The target was the DUF1871 domain-containing protein of Lottiidibacillus patelloidae.

Target sequence: MTIKWREERMRQLNEKILKIIHEWDPYRTEQFSNDAEAADVIQLVHSGLNIEKLSVEIKKVYDHSFEGDLPLSKCRNLAEKVHELFMNSSC

Starting nanobody and first baseline, numbered sequentially along the chain: EVQLVESGGGLVQPGGSLRLSCAASGGTSSNYAMGWFRQAPGKEREFVAAIQSSYFIIAYADSVKGRFTISADNSKNTAYLQMNSLKPEDTAVYYCAKWLLARDYDWGQGTLVTVSS

Predicted structure:
Amino acid sequence: MTIKWREERMRQLNEKILKIIHEWDPYRTEQFSNDAEAADVIQLVHSGLNIEKLSVEIKKVYDHSFEGDLPLSKCRNLAEKVHELFMNSSC
Amino acid sequence: EVQLVESGGGLVQPGGSLRLSCAASGGTSSNYAMGWFRQAPGKEREFVAAIQSSYFIIAYADSVKGRFTISADNSKNTAYLQMNSLKPEDTAVYYCAKWLLARDYDWGQGTLVTVSS
Repeated sequence: MTIKWREERMRQLNEKILKIIHEWDPYRTEQFSNDAEAADVIQLVHSGLNIEKLSVEIKKVYDHSFEGDLPLSKCRNLAEKVHELFMNSSC
Repeated sequence: EVQLVESGGGLVQPGGSLRLSCAASGGTSSNYAMGWFRQAPGKEREFVAAIQSSYFIIAYADSVKGRFTISADNSKNTAYLQMNSLKPEDTAVYYCAKWLLARDYDWGQGTLVTVSS
């Protein structure tokens, strides 16, 4: 029972993080959900990086996938939102 | 040294199914994701699917959603890719990958999947 509840809470947290990523994602379209990149970001959130390191890693993920150069400040905005959500879920 | 061994590739008709397996050996931890990428002739390697069991993260490329299913058996350190409703555009060499913190990949040798009538 306890293990099943922990799994369900984790899935719900990941769904919330994914929603934030999708709303933030400048490359997302009707044809491209970018769930591969979002999954990488979710894993980075769970790895326990501080906001500064998370911002850099988010930039790396999207710059690589889309051969772009997202401003670090934009990646920091995402990092702050998902980091806060993650920390609040840890209670 | 981490080694990844793919299996399950082959020739199949359009609409058919295949199941790929990837067994990992060496420095395994609960923080690693496993997944599949593919590379068609003359194209760049592209993401197909990923699973991270410790955080219950599953992702698919849009082109395979609803047709492919990724799963894992952590006791065997093995990932599986069930590929249904295969199309000619799914033809590629499929590479298993294992990674920690996006883009630090360990790669398998690849297994060829050919979808042709």

All structures and binding effects here were predicted from modelled interfaces, not measured.

## Variant 1: Tyr55 and Phe56

The nanobody received glycine in place of Tyr55 and leucine in place of Phe56, both in CDR2. Tyr55 had rested against target His46 and made a backbone hydrogen bond to Asn14, while Phe56 had covered target Glu7, Met10 and Arg11.

The calculation strongly disfavored the pair, and no reliable complex emerged. Losing two adjacent rings probably removed much buried surface, and glycine may have loosened the loop.

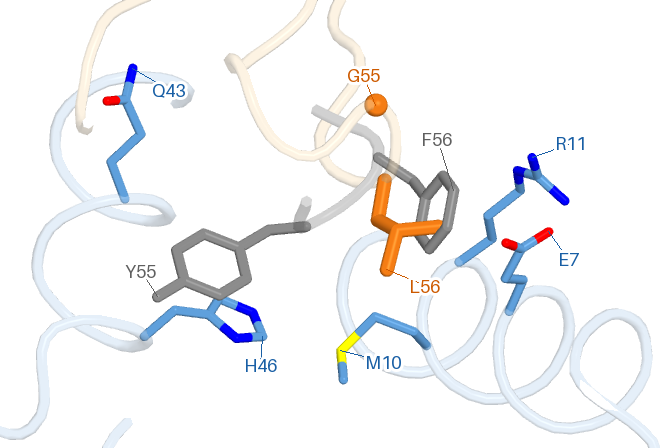
Gly55 and Leu56 near target Glu7, Met10, Arg11, Gln43 and His46, with old side chains gray, new ones orange and target residues blue. The close-ups each come from a single predicted structure, whose polar contacts are dashed; some don't hold up in repeat predictions, and the text doesn't count them.

## Variant 2: Phe56 and Ile57

Tyrosine was put in place of Phe56, and leucine in place of Ile57. The phenylalanine had lain along the target's first helix, and the isoleucine against target Ala39, Ile42 and Gln43.

This was a much poorer predicted binder, with no dependable placement. Both substitutions are conservative, but an added hydroxyl or a relocated branch can upset a close fit.

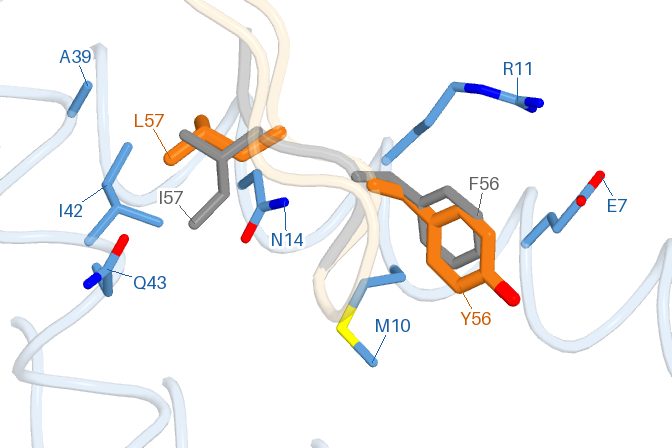
Tyr56 and Leu57 with target Glu7, Met10, Arg11, Ala39, Ile42 and Gln43.

## Variant 3: Leu100

Aspartate was introduced in place of Leu100, a CDR3 residue that had only grazed target Gln43.

The substitution was predicted to be severely damaging, and the binding mode became uncertain. So faint a contact does not explain this. Possibly the carboxylate was repelled by the acidic stretch around target Asp40, or the leucine had supported the loop's shape.

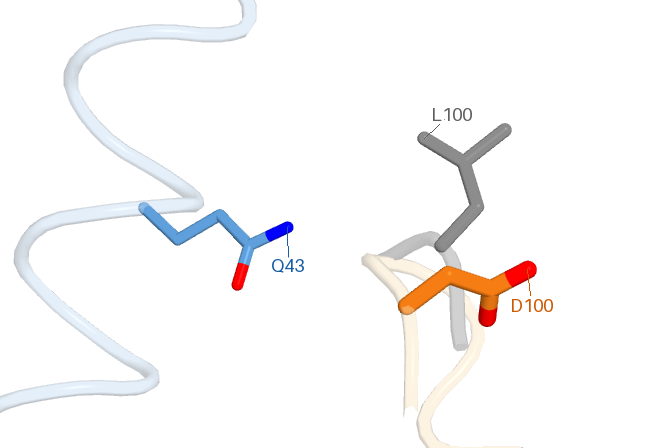
Aspartate in place of Leu100, beside target Gln43.

## Variant 4: Phe56 and Ile57

This variant carried tyrosine in place of Phe56 and valine in place of Ile57. The original pair had spanned two target helices, from Met10 to Ile42.

It was heavily disfavored by the calculation and could not be placed reliably. Valine keeps isoleucine's β-branch but is one carbon shorter. Tyr56, shared with variant 2, was a plausible common cause, although neither variant isolated it.

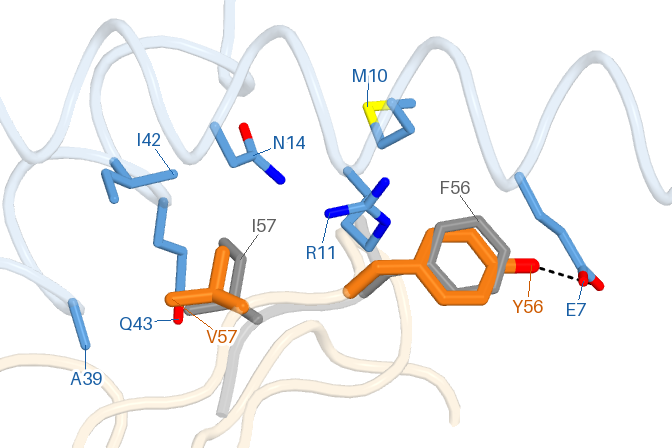
Tyr56 and Val57 with target Glu7, Met10, Arg11, Ala39, Ile42 and Gln43.

## Variant 5: Leu101 and Tyr105

CDR3 received valine in place of Leu101 and arginine in place of Tyr105. The leucine had touched target Leu44, whereas the tyrosine had no persistent partner.

The calculation strongly favored this variant, which became the baseline. Arg105 formed a salt bridge with target Asp40, while Val101 made no lasting contact. Binder Arg103 gained a salt bridge to target Glu57, though it also approached the like charge of Lys60, as binder Asp62 did that of target Asp35. Better pairing with an acidic surface was a likely reason, but the valine may also have contributed.

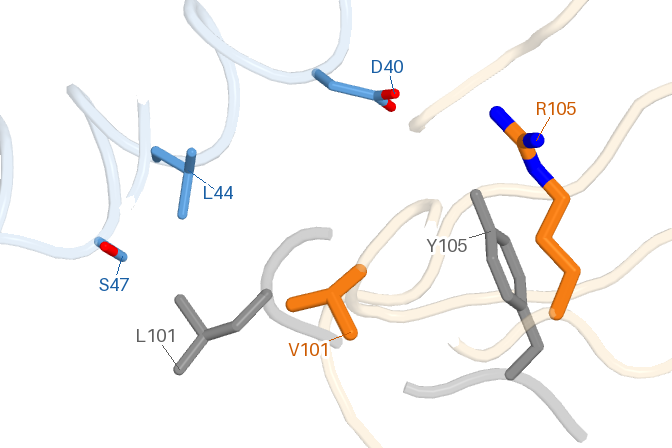
Val101 and Arg105 with target Asp40, Leu44 and Ser47.

## Variant 6: Asn31 and Trp99

Histidine went in place of Asn31 in CDR1, and alanine in place of Trp99 in CDR3. Asn31 had made a backbone hydrogen bond to target Gln43, and Trp99 a hydrogen bond to target Asp40.

A far poorer predicted binder resulted, without a credible docking arrangement. A backbone bond can survive a change of side chain, whereas alanine replaces neither the indole's bulk nor its NH donor, making position 99 the likelier cause.

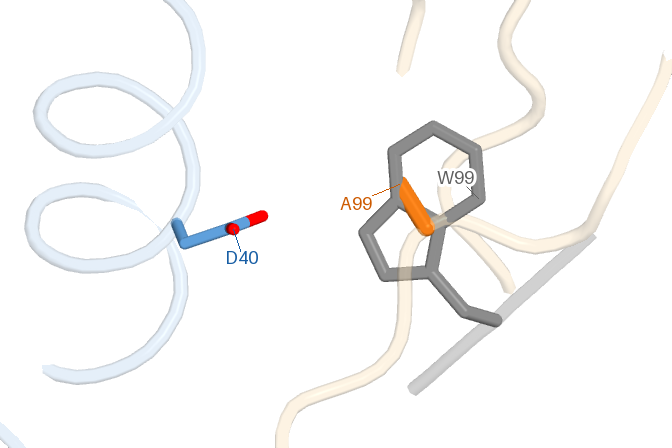
Ala99 near target Asp40, with the variant laid onto the baseline's pose.

## Variant 7: Trp99

The only substitution was tyrosine in place of Trp99, the hydrogen-bond partner of target Asp40.

It was predicted to be highly damaging, leaving the complex ill defined. Tyrosine is also an aromatic donor, but its hydroxyl sits differently from the indole NH. Together with variant 6, this suggested that the site needed tryptophan's particular size and geometry.

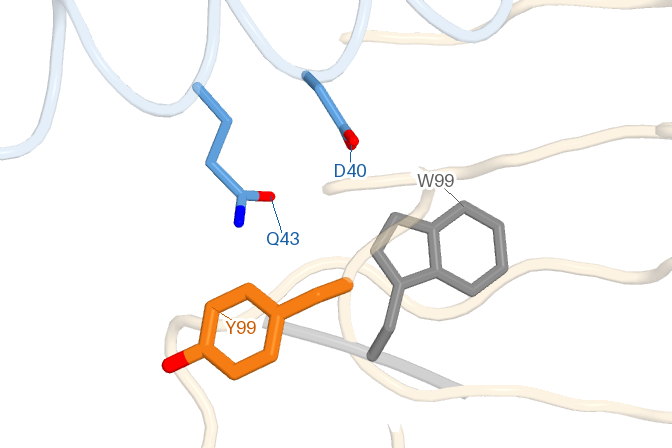
Tyrosine in place of Trp99, with target Asp40 and Gln43.

## Variant 8: Tyr32 and Ala59

Phenylalanine was used in place of Tyr32 in CDR1, and asparagine in place of Ala59 in CDR2. The tyrosine had brushed target Gln43, and the alanine had lain against target Asp35.

The calculation disfavored the combination by a wide margin and gave no trustworthy complex. Asparagine may have brought an amide into a partly nonpolar site, though the lost tyrosine hydroxyl could also have mattered.

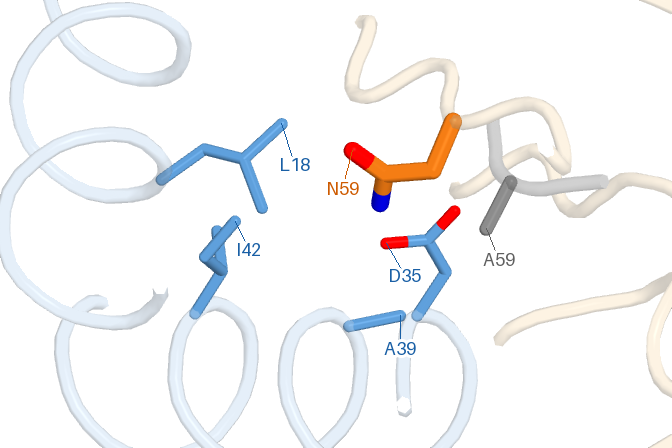
Asparagine in place of Ala59, with target Leu18, Asp35, Ala39 and Ile42.

## Variant 9: Tyr55 and Ile57

The substitutions were arginine in place of Tyr55 and leucine in place of Ile57. In this baseline Tyr55 met target Met10, Gln43 and His46 and kept its backbone bond to Asn14. Ile57 touched target Ala39, Ile42 and Gln43.

The variant was a much poorer predicted binder, and its orientation was unresolved. A flexible, charged chain probably filled the ring's space badly, but Leu57, also present in variant 2, remained suspect.

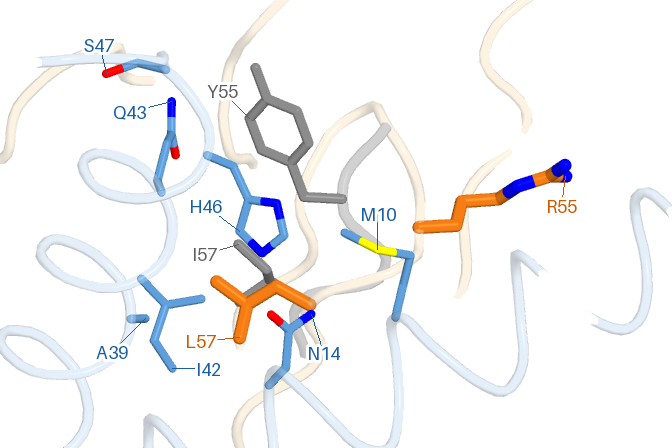
Arg55 and Leu57 with target Met10, Asn14, Ala39, Ile42, Gln43 and His46.

## Variant 10: Ala33 and Ala102

The nanobody took isoleucine in place of Ala33 in CDR1 and glycine in place of Ala102 in CDR3. Both alanines had made marginal contacts, the first with target Gln43 and the second with target Asp40 and His64.

The pair was predicted to be advantageous and was carried forward. The nanobody shifted, bringing Ile33 and Val101 against target Asp40 and framework Phe47 against target Asp35, while Gly102 had no regular partner. Binder Asp62 gained a salt bridge to target Arg28, but binder Lys65 lost one to Asp35, and binder Arg103 left target Glu57 and Lys60. Isoleucine may have filled a gap, or glycine may have let CDR3 settle.

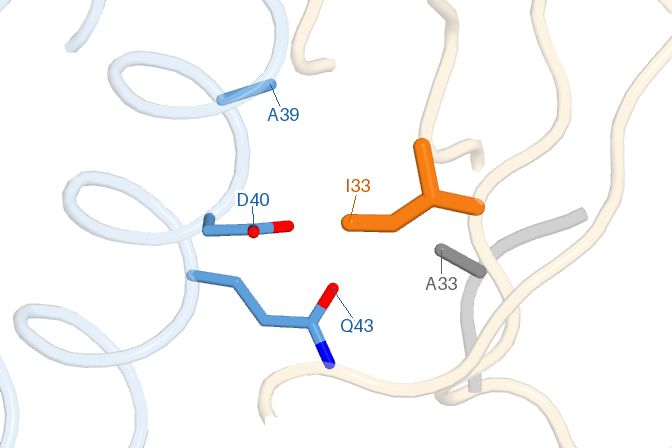
Isoleucine in place of Ala33, with target Ala39, Asp40 and Gln43.

## Variant 11: Val101

Leucine, the starting residue, was restored in place of Val101, which by then touched target Asp40, Gln43 and Leu44.

The reversion was disfavored by the calculation. Leucine met the same three residues, and binder Ile33 additionally reached target Ala39, so the contacts did not explain the decline. A β-branched residue may have suited the loop's conformation better.

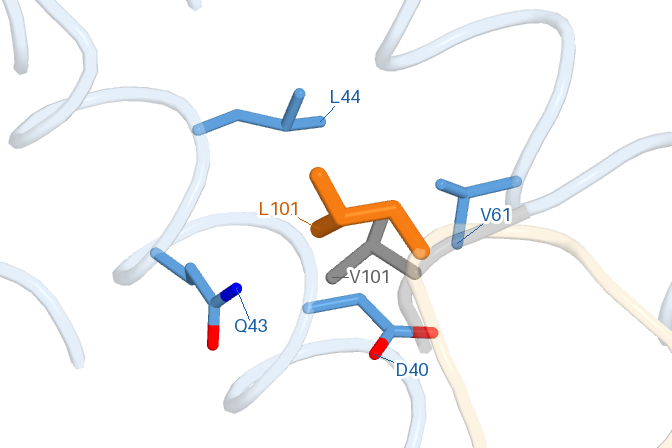
Leucine in place of Val101, with target Asp40, Gln43, Leu44 and Val61.

## Variant 12: Ala59

Isoleucine was tried in place of Ala59, which in the shifted complex only skimmed target Asp35.

This gave a better predicted binder and a new baseline. Ile59 nestled among target Leu18, Asp35, Ala38 and Ala39, apparently filling a largely nonpolar hollow that a methyl group had left open. Target Ala39 exchanged its contact with binder Ile57 for one with Ile33, and framework Glu44 reached target Phe32. Binder Asp62 lost both its salt bridge to target Arg28 and its proximity to the like-charged Asp35.

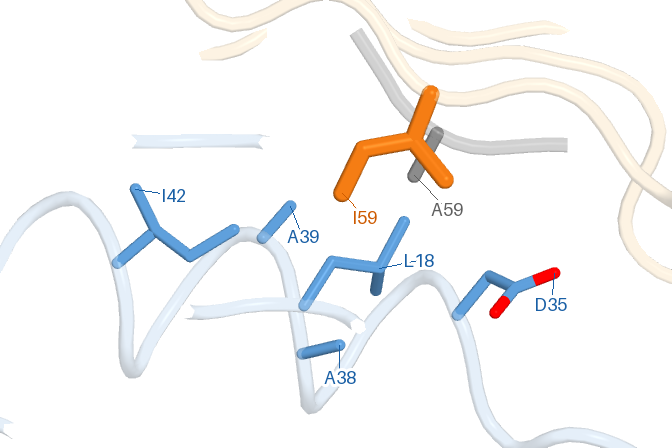
Isoleucine in place of Ala59, with target Leu18, Asp35, Ala38, Ala39 and Ile42.

## Variant 13: Ile57 and Arg105

Glutamate stood in place of Ile57, and glutamine in place of Arg105. The isoleucine had rested on target Ile42 and Gln43, and the arginine's salt bridge now went to target Glu37.

The substitutions were predicted to be very damaging, and no convincing complex formed. Burying a carboxylate beside target Ile42 and giving up a salt bridge could each have been costly. Both also made the nanobody more negative opposite an acidic surface.

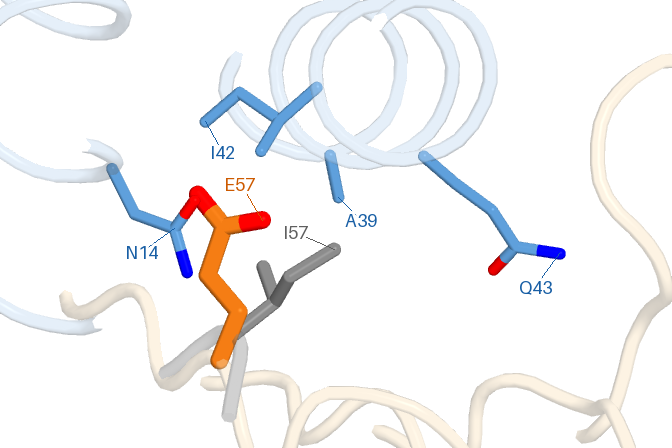
Glu57 with target Asn14, Ala39, Ile42 and Gln43, the variant laid onto the baseline's pose.

## Variant 14: Asn31 and Val101

Alanine was set in place of Asn31, and isoleucine in place of Val101. Asn31 had bonded through its backbone to target Gln43, and Val101 had contacted target Asp40, Gln43 and Leu44.

The pair was predicted to be tolerated, with essentially no change, and the baseline was kept. Ala31 preserved the hydrogen bond, which evidently needed no amide side chain. Ile101 retained valine's partners, consistent with a preference for β-branching, although offsetting effects could not be excluded.

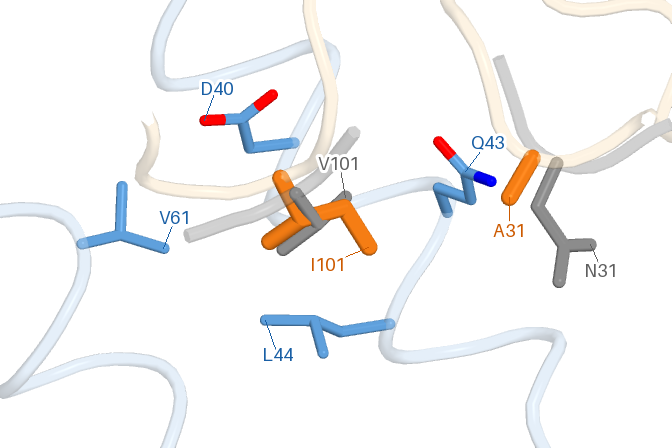
Ala31 and Ile101 with target Asp40, Gln43, Leu44 and Val61.

## Variant 15: Tyr55 and Arg105

This variant had serine in place of Tyr55 and leucine in place of Arg105. The tyrosine had engaged target Met10, Asn14, Gln43 and His46, and the arginine had paired with target Glu37.

The calculation weighed heavily against it and settled on no clear binding mode. Serine offers a hydroxyl without the ring's surface, and leucine cannot form an ion pair, so either loss could have been responsible.

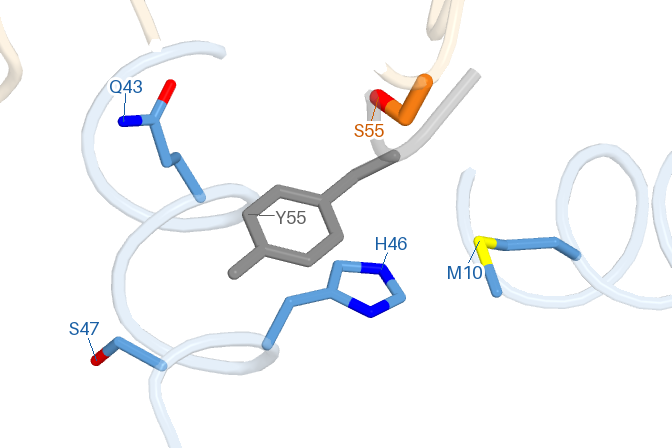
Ser55 with target Met10, Gln43, His46 and Ser47, the variant laid onto the baseline's pose.

## Variant 16: Tyr55

Threonine alone was introduced in place of Tyr55, whose ring had lain among target Met10, Gln43 and His46.

The result was a far poorer predicted binder. Thr55 made only glancing contact with target Gln43. Binder Ile57 reached target His46 and Ile59 reached Ile42, but binder Asn31 lost its bond to Gln43, Ile33 left Ala39 and Phe56 left Glu7. The ring had probably held its neighbors in register as well as burying surface, a reading that fit the glycine, arginine and serine variants too.

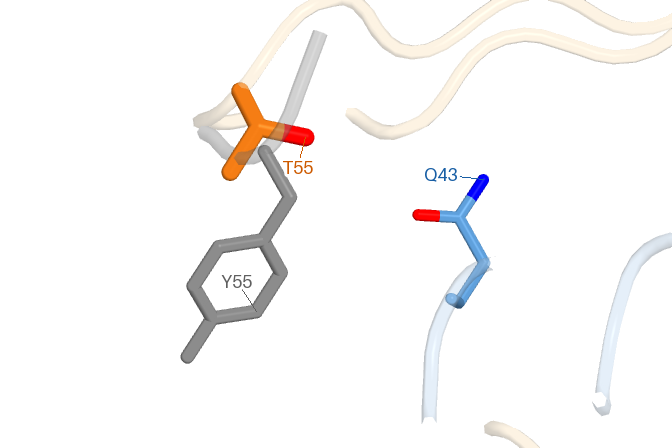
Thr55 beside target Gln43, with the baseline binder laid onto the new pose.

## Variant 17: Phe56 and Ile59

Leucine was installed in place of Phe56, and arginine in place of Ile59. Phe56 had touched target Glu7 and Met10, with a backbone hydrogen bond to Asn14. Ile59 had occupied the hollow beside target Leu18 and Ala38.

This variant was strongly disfavored by the calculation. Leu56 kept its predecessor's contacts and added target Arg11. Arg59 formed salt bridges with target Glu15 and Asp35 and still touched Leu18 and Ala39, though not Ala38. The contacts alone did not account for the drop. Partly burying a charge may have cost more than the bridges returned, or leucine may have fitted less well than the ring.

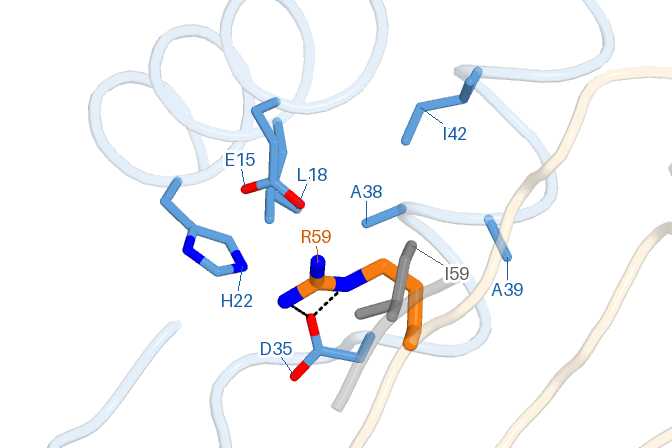
Arginine in place of Ile59, with target Glu15, Leu18, Asp35, Ala38 and Ala39.

## The resulting design

Variant 12 was the best overall, a far better predicted binder than the start, with a confidently modelled interface. It carried the substitutions that introduced Ile33, Ile59, Val101, Gly102 and Arg105.

Final sequence: EVQLVESGGGLVQPGGSLRLSCAASGGTSSNYIMGWFRQAPGKEREFVAAIQSSYFIIIYADSVKGRFTISADNSKNTAYLQMNSLKPEDTAVYYCAKWLVGRDRDWGQGTLVTVSS

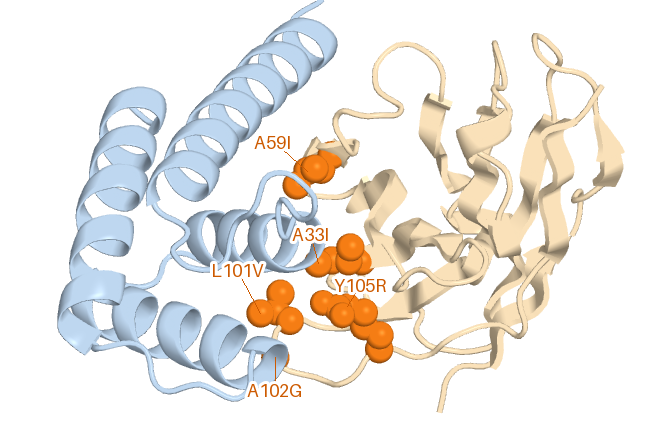
The final complex, with the target pale blue, the nanobody pale orange and the side chains that differ from the start as orange spheres.

The predictions favored a close nonpolar fit along the target helix running from Asp35 to His46. In CDR2, this meant tyrosine at binder position 55 against target Met10, Gln43 and His46, and isoleucine at 59 in the hollow by target Leu18 and Ala38. Phe56 and Ile57 were best left intact, although neither was changed alone. In CDR1, Ile33 covered target Ala39 and Asp40, while position 31 appeared to need mainly its backbone.

In CDR3, the calculation favored tryptophan at 99, hydrogen-bonded to target Asp40, and a β-branched residue at 101 against target Leu44. Arg105, paired with target Glu37, accompanied the largest predicted gain, though its share was never isolated. Binder Asp104 added a hydrogen bond to target His64.

The predictions argued against small residues at binder position 55, tyrosine at 99, aspartate at 100 and leucine at 101, and less directly against polar or charged side chains at 57 and 59. Positive charge appeared to suit this acidic face where it did not displace a well-fitted nonpolar group.